Client: The target is a chorismate mutase domain-containing protein from Micrococcales.

Target sequence: MTHPSPVGSEPLADIRTAIDRIDEDIIGLIGVREGWVEAAGKAKALSTEVVVETVDAPARVRQVIEVARARAAAAGASEDVVEATYRAMIGAFIELERGVHRTATEQS

Starting antibody Fv: VH: QVQLQQSGPELVRPGVSVKISCKGSGYTFANYFMHWVKQSHAESLEWIGVIDPEYRGINYNQKFKDKATMTVDISSSTAYLELARLTSEDSAIYYCARFDYVYFALDYWGQGTLVTVSS VL: DIVMTQTPKFLLVSAGDKVTITCKASQSIGNWLTWYQQKPGQSPKLLIYYAKNRYTGVPDRFTGSGYGTDFTFTISTVQAEDLAVYFCQQSSTDDLTFGGGTKVEIK

Computed backbone of the complex, before any changes:
């Protein structure tokens, strides 16, 4: 990441421009993440012959959130801000994955 | 507005089975887990288990593994709880409740189904 | 199973009083704790998630705090409509467990 940090004297327009540049990178990474979530939904649809009937993991979500908090602390970011962001993102992607899975199982 | 509408009260004899329904509306049924919770007394809530309508996974509380059977019918947006070989200890209010990953909590509950097992 | 010990079991208070309820987990649960309100004749309703966050529409007088094993739920200025049983619940494991409940009565 090559984004500059503020020095404290910037005009608001320049601050907003810096944030807008960062948002482009975040959205790009969300797009990459979406591709892998789609792959997960399709892969789960192909697992029709595996007899494993456990709920897909609240444990995985707990792990992702706990890792995100630890990474935020190490990076000097607010843990609460990062956690809130990840919970919303994970929720949206869980809905996406389920939709992809439903479509893939209907086509097979 | 999310709603979970449960079937009405059951008065049954010992040894019989009962099947409770929970119809979800106002949301995409298959996107959320459904949990079942037993309330024996005003201050006694016990988790029975969870069923995932989309991926068809089921986890039971070990205490209820031989008592309860959870199923879903996605086409009617309805979850079911069947209780087998009822005894007086099964007399309780039974709730369905939706799990939401954003809150990681049971954000909407059905109105409850009273099951009374007469001796 | 994680045991959730909730105290007190019962509170009789006057309108305007501060209510404090505690919940102690038998092992660390991080912030994976939820508070529910159950008014007489009703099903439980979500109040507080992740130990401290108010659910949509929950008034500011309801607050939660804590991390790990010790959690606190507070009603800063209790009102007549707050008559209910309050439950904590952990979701740190897949086997959800509830506290024993605290009945709050007014007057």

Consultant: All structures and binding outcomes here are computational predictions, and none has been measured.

Client: Numbering each chain sequentially, with H: for heavy, L: for light and no prefix for the target, what does L:Ser92 to Ala in CDR-L3 do?

Consultant: The predicted effect is neutral. L:Ser92 hydrogen-bonds to the target's Arg62 through its backbone, and alanine does the same, so the hydroxyl appears dispensable. The starting design remains the baseline, the best design so far.

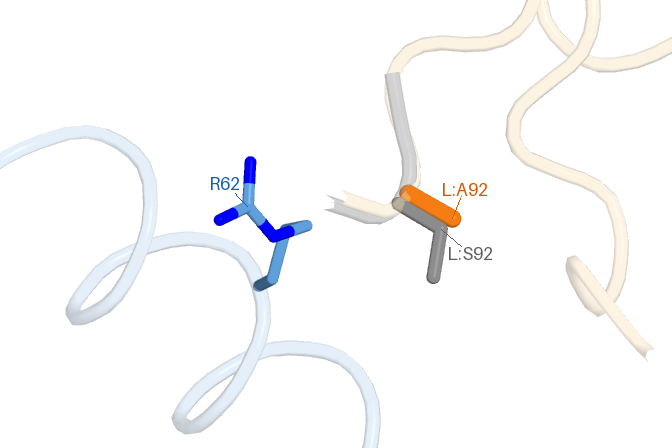
L:Ser92 to Ala beside Arg62, with the old side chain gray, the new one orange and target residues blue. Only one of the repeated predictions is pictured each time, with dashes for its possible hydrogen bonds; a bond that most other predictions lack is treated as absent in the text.

Client: What about H:Ala30 to Trp in CDR-H1, together with L:Ser92 to Gly?

Consultant: Predicted binding is about the same, so neither is kept. Both positions retain their backbone hydrogen bonds, H:Trp30 to Arg98 and L:Gly92 to Arg62. The tryptophan also lies against Arg102, while H:Tyr32 loses its hydrogen bond to Glu95. That gain and loss may offset each other.

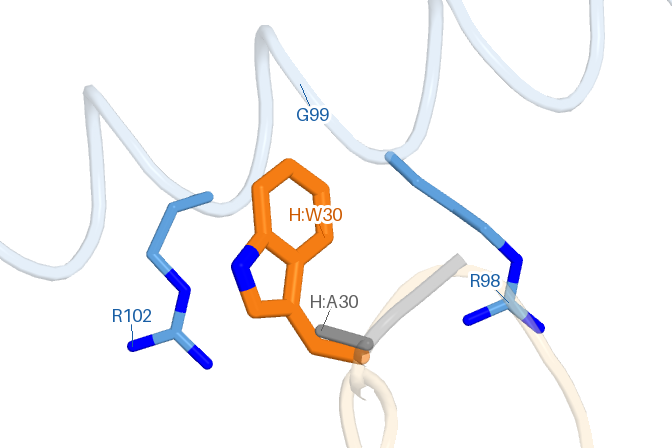
H:Ala30 to Trp, with the target's Arg98, Gly99 and Arg102.

Client: How does H:Asn31 to Gln in CDR-H1 fare with H:Tyr55 to Gln in CDR-H2?

Consultant: This variant is expected to be a much weaker binder, and it is dropped. In the baseline, H:Asn31 hydrogen-bonds to Arg102, while H:Tyr55 rests against Lys44, Arg98 and His101 and hydrogen-bonds to Glu97. The variant cannot be placed reliably on the target, so its contacts are unknown. Losing the broad aromatic ring is a plausible cause, but the replacements cannot be judged separately.

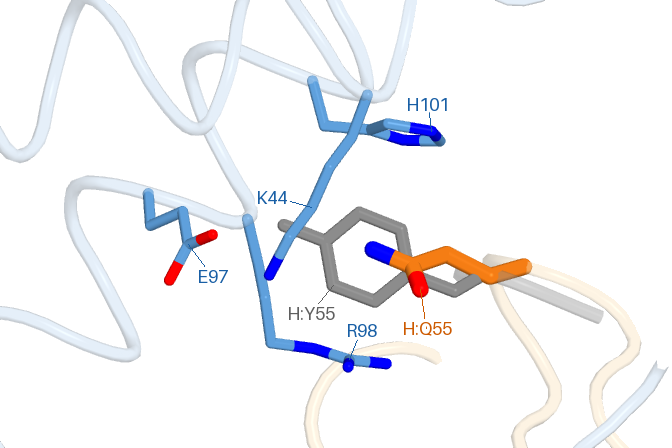
H:Tyr55 to Gln, with the target's Lys44, Glu97, Arg98 and His101.

Client: And L:Tyr50 to Ala in CDR-L2?

Consultant: It gives a predicted gain and becomes the baseline. The tyrosine lies against Arg87 and hydrogen-bonds to it, whereas alanine only grazes Arg87 and Glu83. Meanwhile, the backbone of H:Val102 in CDR-H3 picks up a hydrogen bond to Arg87. Removing the ring may let the arginine settle against the heavy chain, so a side chain can make contacts and still be in the way.

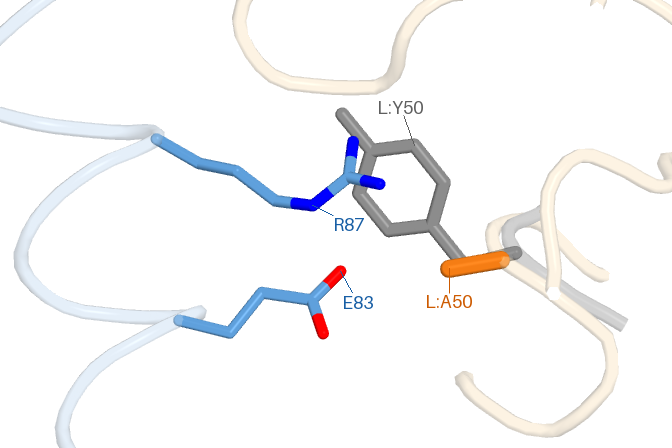
L:Tyr50 to Ala, with the target's Glu83 and Arg87.

Client: What happens with H:Asn31 to His plus H:Tyr55 to Asn?

Consultant: The predicted effect is strongly negative, and the baseline stands. H:His31 gives up the asparagine's hydrogen bond to Arg102 for one to Glu95, and touches Arg98. H:Asn55 makes no lasting contact where the tyrosine covers Arg98 and His101. Next door, H:Glu54 loses its salt bridge, hydrogen bond and packing with Arg102. The tyrosine may brace this whole patch, though the histidine could share the blame.

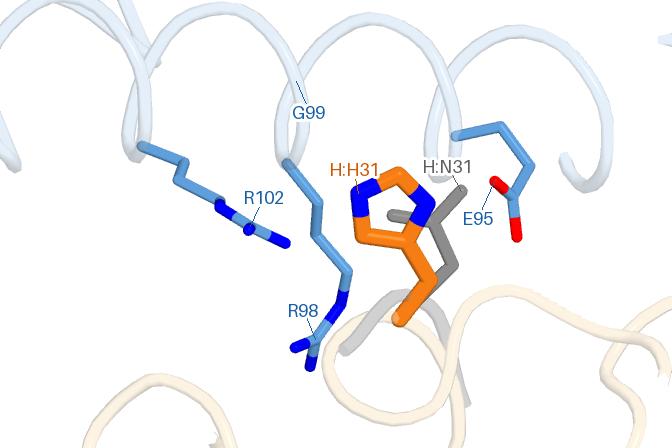
H:Asn31 to His, with the target's Glu95, Arg98, Gly99 and Arg102.

Client: Take H:Tyr101 to Phe in CDR-H3 with L:Leu96 to Tyr in CDR-L3.

Consultant: The pair is expected to help, and both enter the baseline. H:Phe101 keeps the tyrosine's packing against Pro58, Val61 and Ile94 and adds Ala57. These residues are all nonpolar, so a ring without a hydroxyl plausibly suits them. L:Tyr96 brushes Pro58 and Arg62, where leucine has no stable contact. Either replacement, or both, could account for the gain.

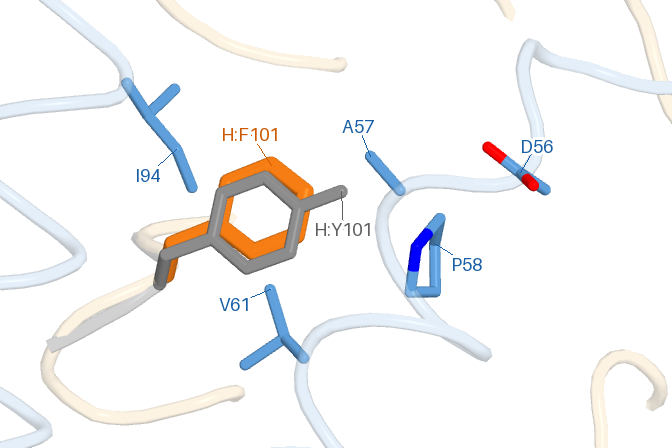
H:Tyr101 to Phe, with the target's Ala57, Pro58, Val61 and Ile94.

Client: What about H:Ala30 to Asp combined with L:Trp32 to Gln in CDR-L1?

Consultant: A large loss is predicted, so both are discarded. L:Trp32 packs against Arg62, Ile65 and Arg87 and hydrogen-bonds to Glu66, but glutamine only skims Arg87. H:Asp30 keeps the backbone bond to Arg98 and adds packing and a salt bridge with Arg102. L:Thr93 and L:Tyr96 also gain hydrogen bonds to Arg62. These polar additions apparently cannot make up for the indole's broad surface, although the tryptophan's role is not isolated.

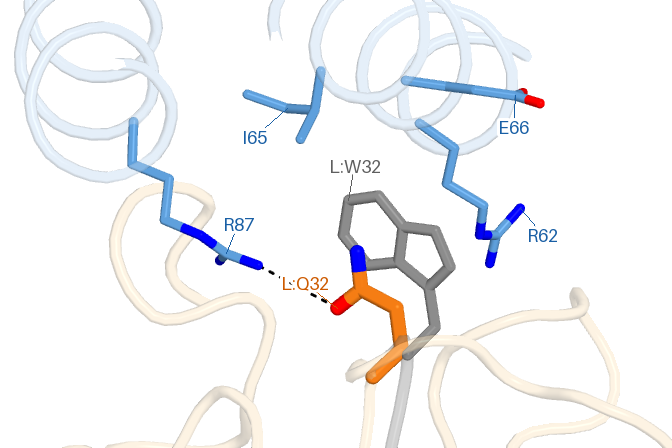
L:Trp32 to Gln, with the target's Arg62, Ile65, Glu66 and Arg87.

Client: Does L:Thr93 to Glu in CDR-L3 change anything?

Consultant: No real change in binding is expected, and the threonine stays. Both side chains sit at the fringe of Arg62, and the glutamate forms no salt bridge despite its opposite charge. Elsewhere, H:Asn59 gains packing against Thr54, with no evident benefit.

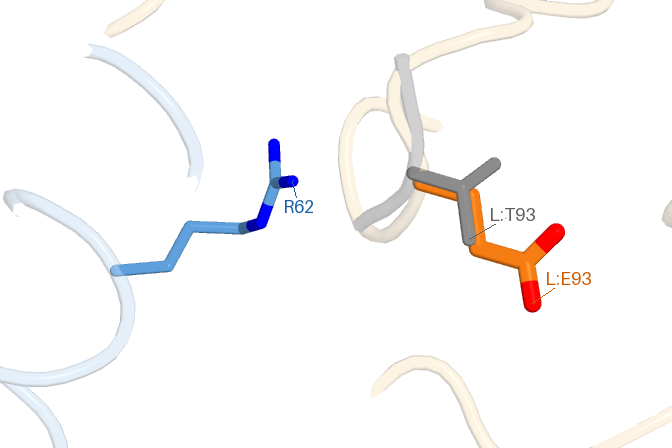
L:Thr93 to Glu, with the target's Arg62.

Client: And L:Thr93 to Trp?

Consultant: That is expected to hurt, so it is not kept. Tryptophan has the same marginal contact with Arg62 as threonine, and H:Asn31 gains packing against Arg98. The contacts do not explain the loss.

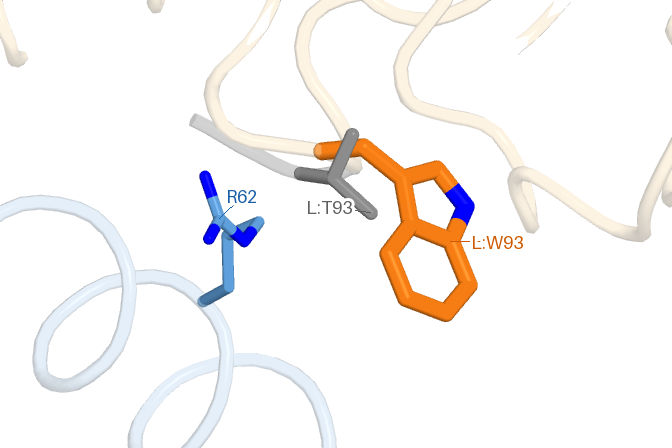
L:Thr93 to Trp, with the target's Arg62.

Client: How about H:Ile58 to Trp in CDR-H2?

Consultant: The predicted effect is negligible, leaving the baseline as it is. H:Ile58 makes a backbone-to-backbone hydrogen bond with Glu53, in a loop of the target. With tryptophan, that bond gives way to glancing contact with Thr54 and Val55, which suggests that the bond is not essential by itself.

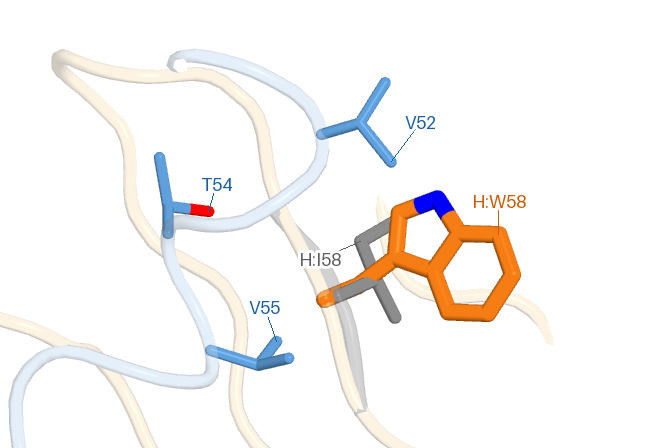
H:Ile58 to Trp, with the target's Val52, Thr54 and Val55.

Client: What does H:Ala30 to Met do?

Consultant: It is expected to neither help nor hurt, and alanine stays. Methionine preserves the backbone hydrogen bond to Arg98 and reaches Arg102, much as tryptophan does. Extra packing against this flexible arginine seems to be worth little.

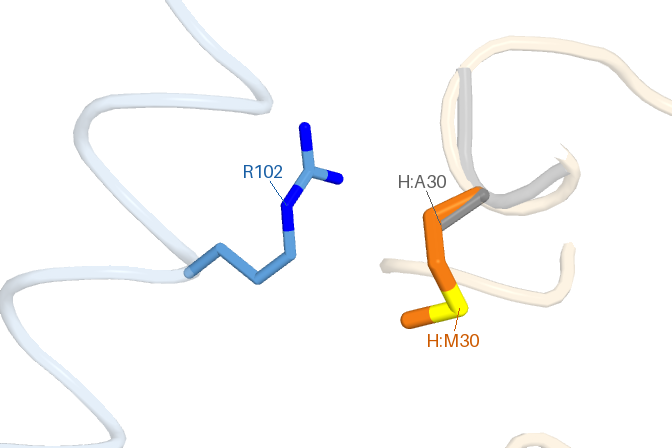
H:Ala30 to Met, with the target's Arg102.

Client: And L:Asn53 to Ser in CDR-L2?

Consultant: Predicted binding is essentially unchanged, as is the baseline. Neither residue makes sustained contact with the target, so exchanging these small polar side chains probably has little to act on.

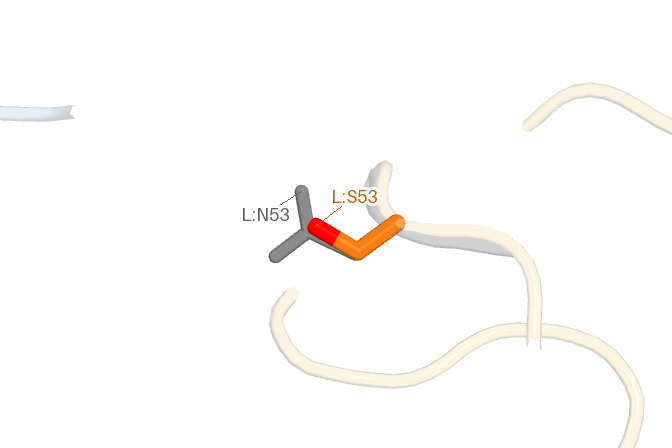
L:Asn53 to Ser, with no target residue near enough to draw.

Client: What about H:Asn31 to Asp?

Consultant: There is no clear predicted gain or loss, so asparagine is retained. It packs against Glu95 and hydrogen-bonds to Arg102. Aspartate forms a salt bridge with Arg102 and a backbone hydrogen bond to Arg98, but also puts a negative charge beside Glu95. Attraction and repulsion may cancel.

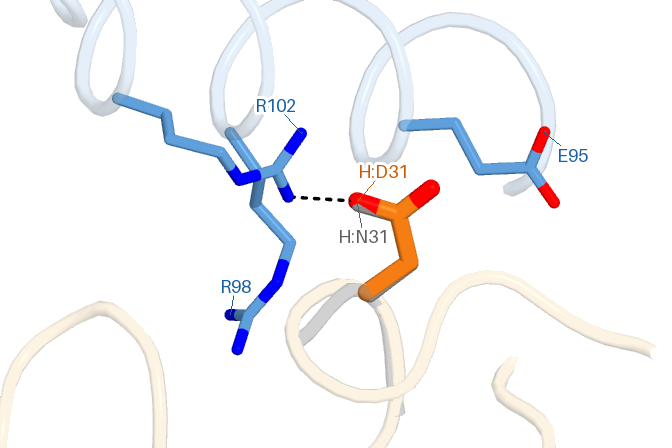
H:Asn31 to Asp, with the target's Glu95, Arg98 and Arg102.

Client: How does H:Phe101 to Gln fare?

Consultant: The variant is expected to be a weaker binder, and phenylalanine stays. The ring spans Ala57, Pro58, Val61 and Ile94, while glutamine holds on to Ile94 alone. H:Asn59 gains packing against Thr54, apparently without compensating. A flexible, polar side chain seems a poor cover for a nonpolar patch that either aromatic ring can span.

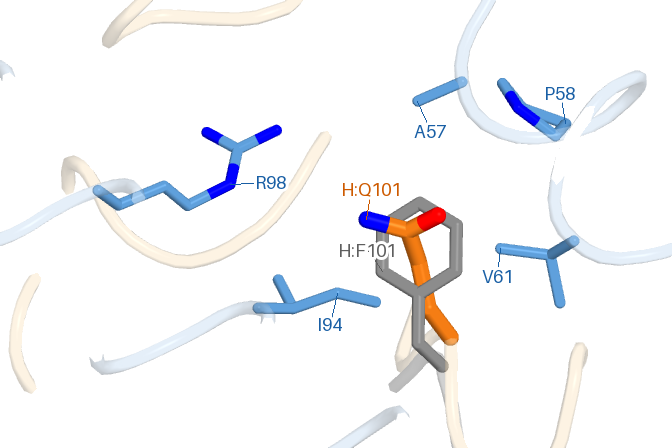
H:Phe101 to Gln, with the target's Ala57, Pro58, Val61, Ile94 and Arg98.

Client: What happens with H:Phe33 to Leu in CDR-H1?

Consultant: The predicted effect is positive, and this becomes the baseline. Phenylalanine lies against Pro58 and Arg98, while leucine keeps Pro58 and trades Arg98 for Val55. H:Asp52 now packs against Val55 too. The smaller, branched side chain may let the target's loop nestle closer to the heavy chain.

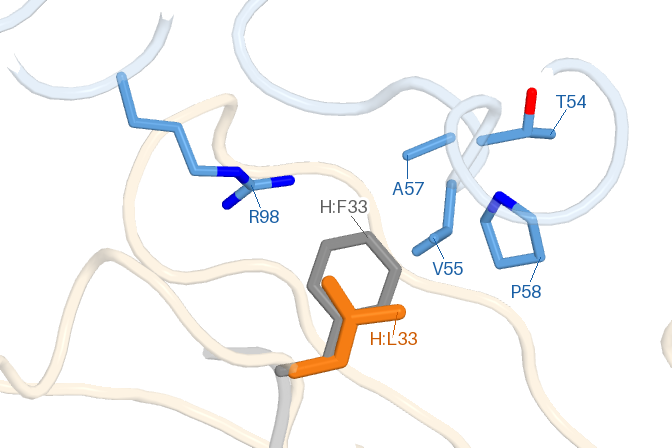
H:Phe33 to Leu, with the target's Val55, Pro58 and Arg98.

Client: Take H:Gly57 to Pro in CDR-H2 with H:Val102 to Arg in CDR-H3.

Consultant: Together they bring a predicted loss, and neither is carried forward. Glycine lightly touches Glu53, Thr54 and Val55, but proline has no persistent contact. H:Leu33 and H:Asp52 lose their packing against Val55, and H:Ile58 loses its backbone bond to Glu53. H:Arg102 keeps the backbone hydrogen bond to Arg87 but not the valine's packing against it. Proline's rigid backbone may distort CDR-H2, and an arginine may be unwelcome beside Arg87, but their shares are unknown.

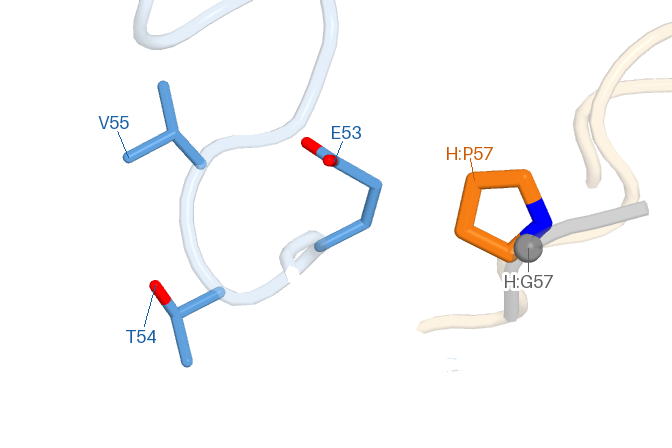
H:Gly57 to Pro, with the target's Glu53, Thr54 and Val55.

Client: And H:Leu33 to Tyr?

Consultant: It is expected to hurt, so leucine stays. Tyrosine still packs against Val55 and Pro58, but H:Asp52 loses its contact with Val55. Since phenylalanine also falls behind leucine, an aromatic ring may be too bulky to let the neighboring residues close in.

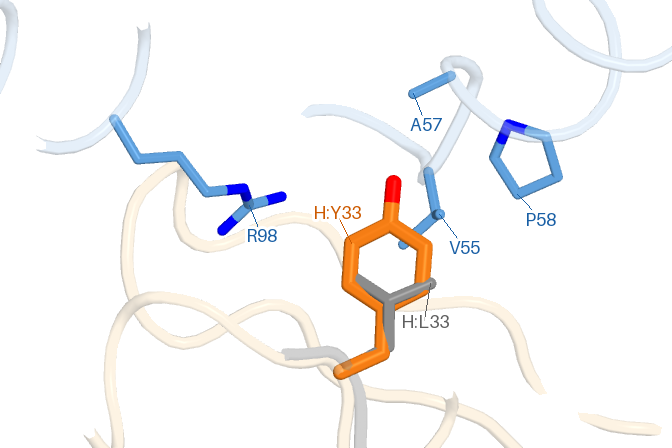
H:Leu33 to Tyr, with the target's Val55, Ala57, Pro58 and Arg98.

Client: Which design is best overall?

Consultant: The one carrying L:Tyr50 to Ala, H:Tyr101 to Phe, L:Leu96 to Tyr and H:Phe33 to Leu. It is expected to be a much stronger binder than the starting design, and its interface is modelled with confidence.

Final sequence: VH: QVQLQQSGPELVRPGVSVKISCKGSGYTFANYLMHWVKQSHAESLEWIGVIDPEYRGINYNQKFKDKATMTVDISSSTAYLELARLTSEDSAIYYCARFDFVYFALDYWGQGTLVTVSS VL: DIVMTQTPKFLLVSAGDKVTITCKASQSIGNWLTWYQQKPGQSPKLLIYAAKNRYTGVPDRFTGSGYGTDFTFTISTVQAEDLAVYFCQQSSTDDYTFGGGTKVEIK

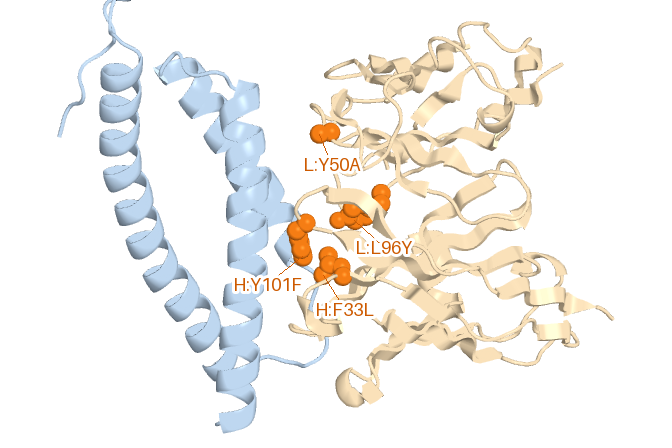
The whole final complex, with the target pale blue, the binder pale orange and the side chains that differ from the start as orange spheres.

Client: What does this target want from a binder?

Consultant: The predictions favor well-fitted nonpolar side chains over the patch formed by Val55, Ala57, Pro58, Val61 and Ile94. That means an aromatic ring at H:101, with H:Phe104 alongside, and the more compact leucine at H:33.

They also favor keeping the flanking aromatics, L:Trp32 against Arg62, Ile65 and Arg87, and H:Tyr55 against Lys44, Arg98 and His101. Every variant lacking either has a large predicted loss, though always with a second replacement present. Near Arg87, a small residue at L:50 is preferred, apparently leaving room for H:Val102.

The best model also pairs charges: H:Asp52 with Arg98, H:Glu54 with Arg102, L:Asp94 with Arg62 and L:Lys52 with Asp80. None of these binder residues is varied, so their individual worth is unknown. Positions H:30 and L:92 hydrogen-bond through the backbone and appear to tolerate different side chains, while added acids at H:31 or L:93 bring no predicted benefit.

The predictions argue against glutamine at H:101, aromatic rings at H:33, tryptophan at L:93, proline at H:57 combined with arginine at H:102, and trading the flanking aromatics for smaller polar residues.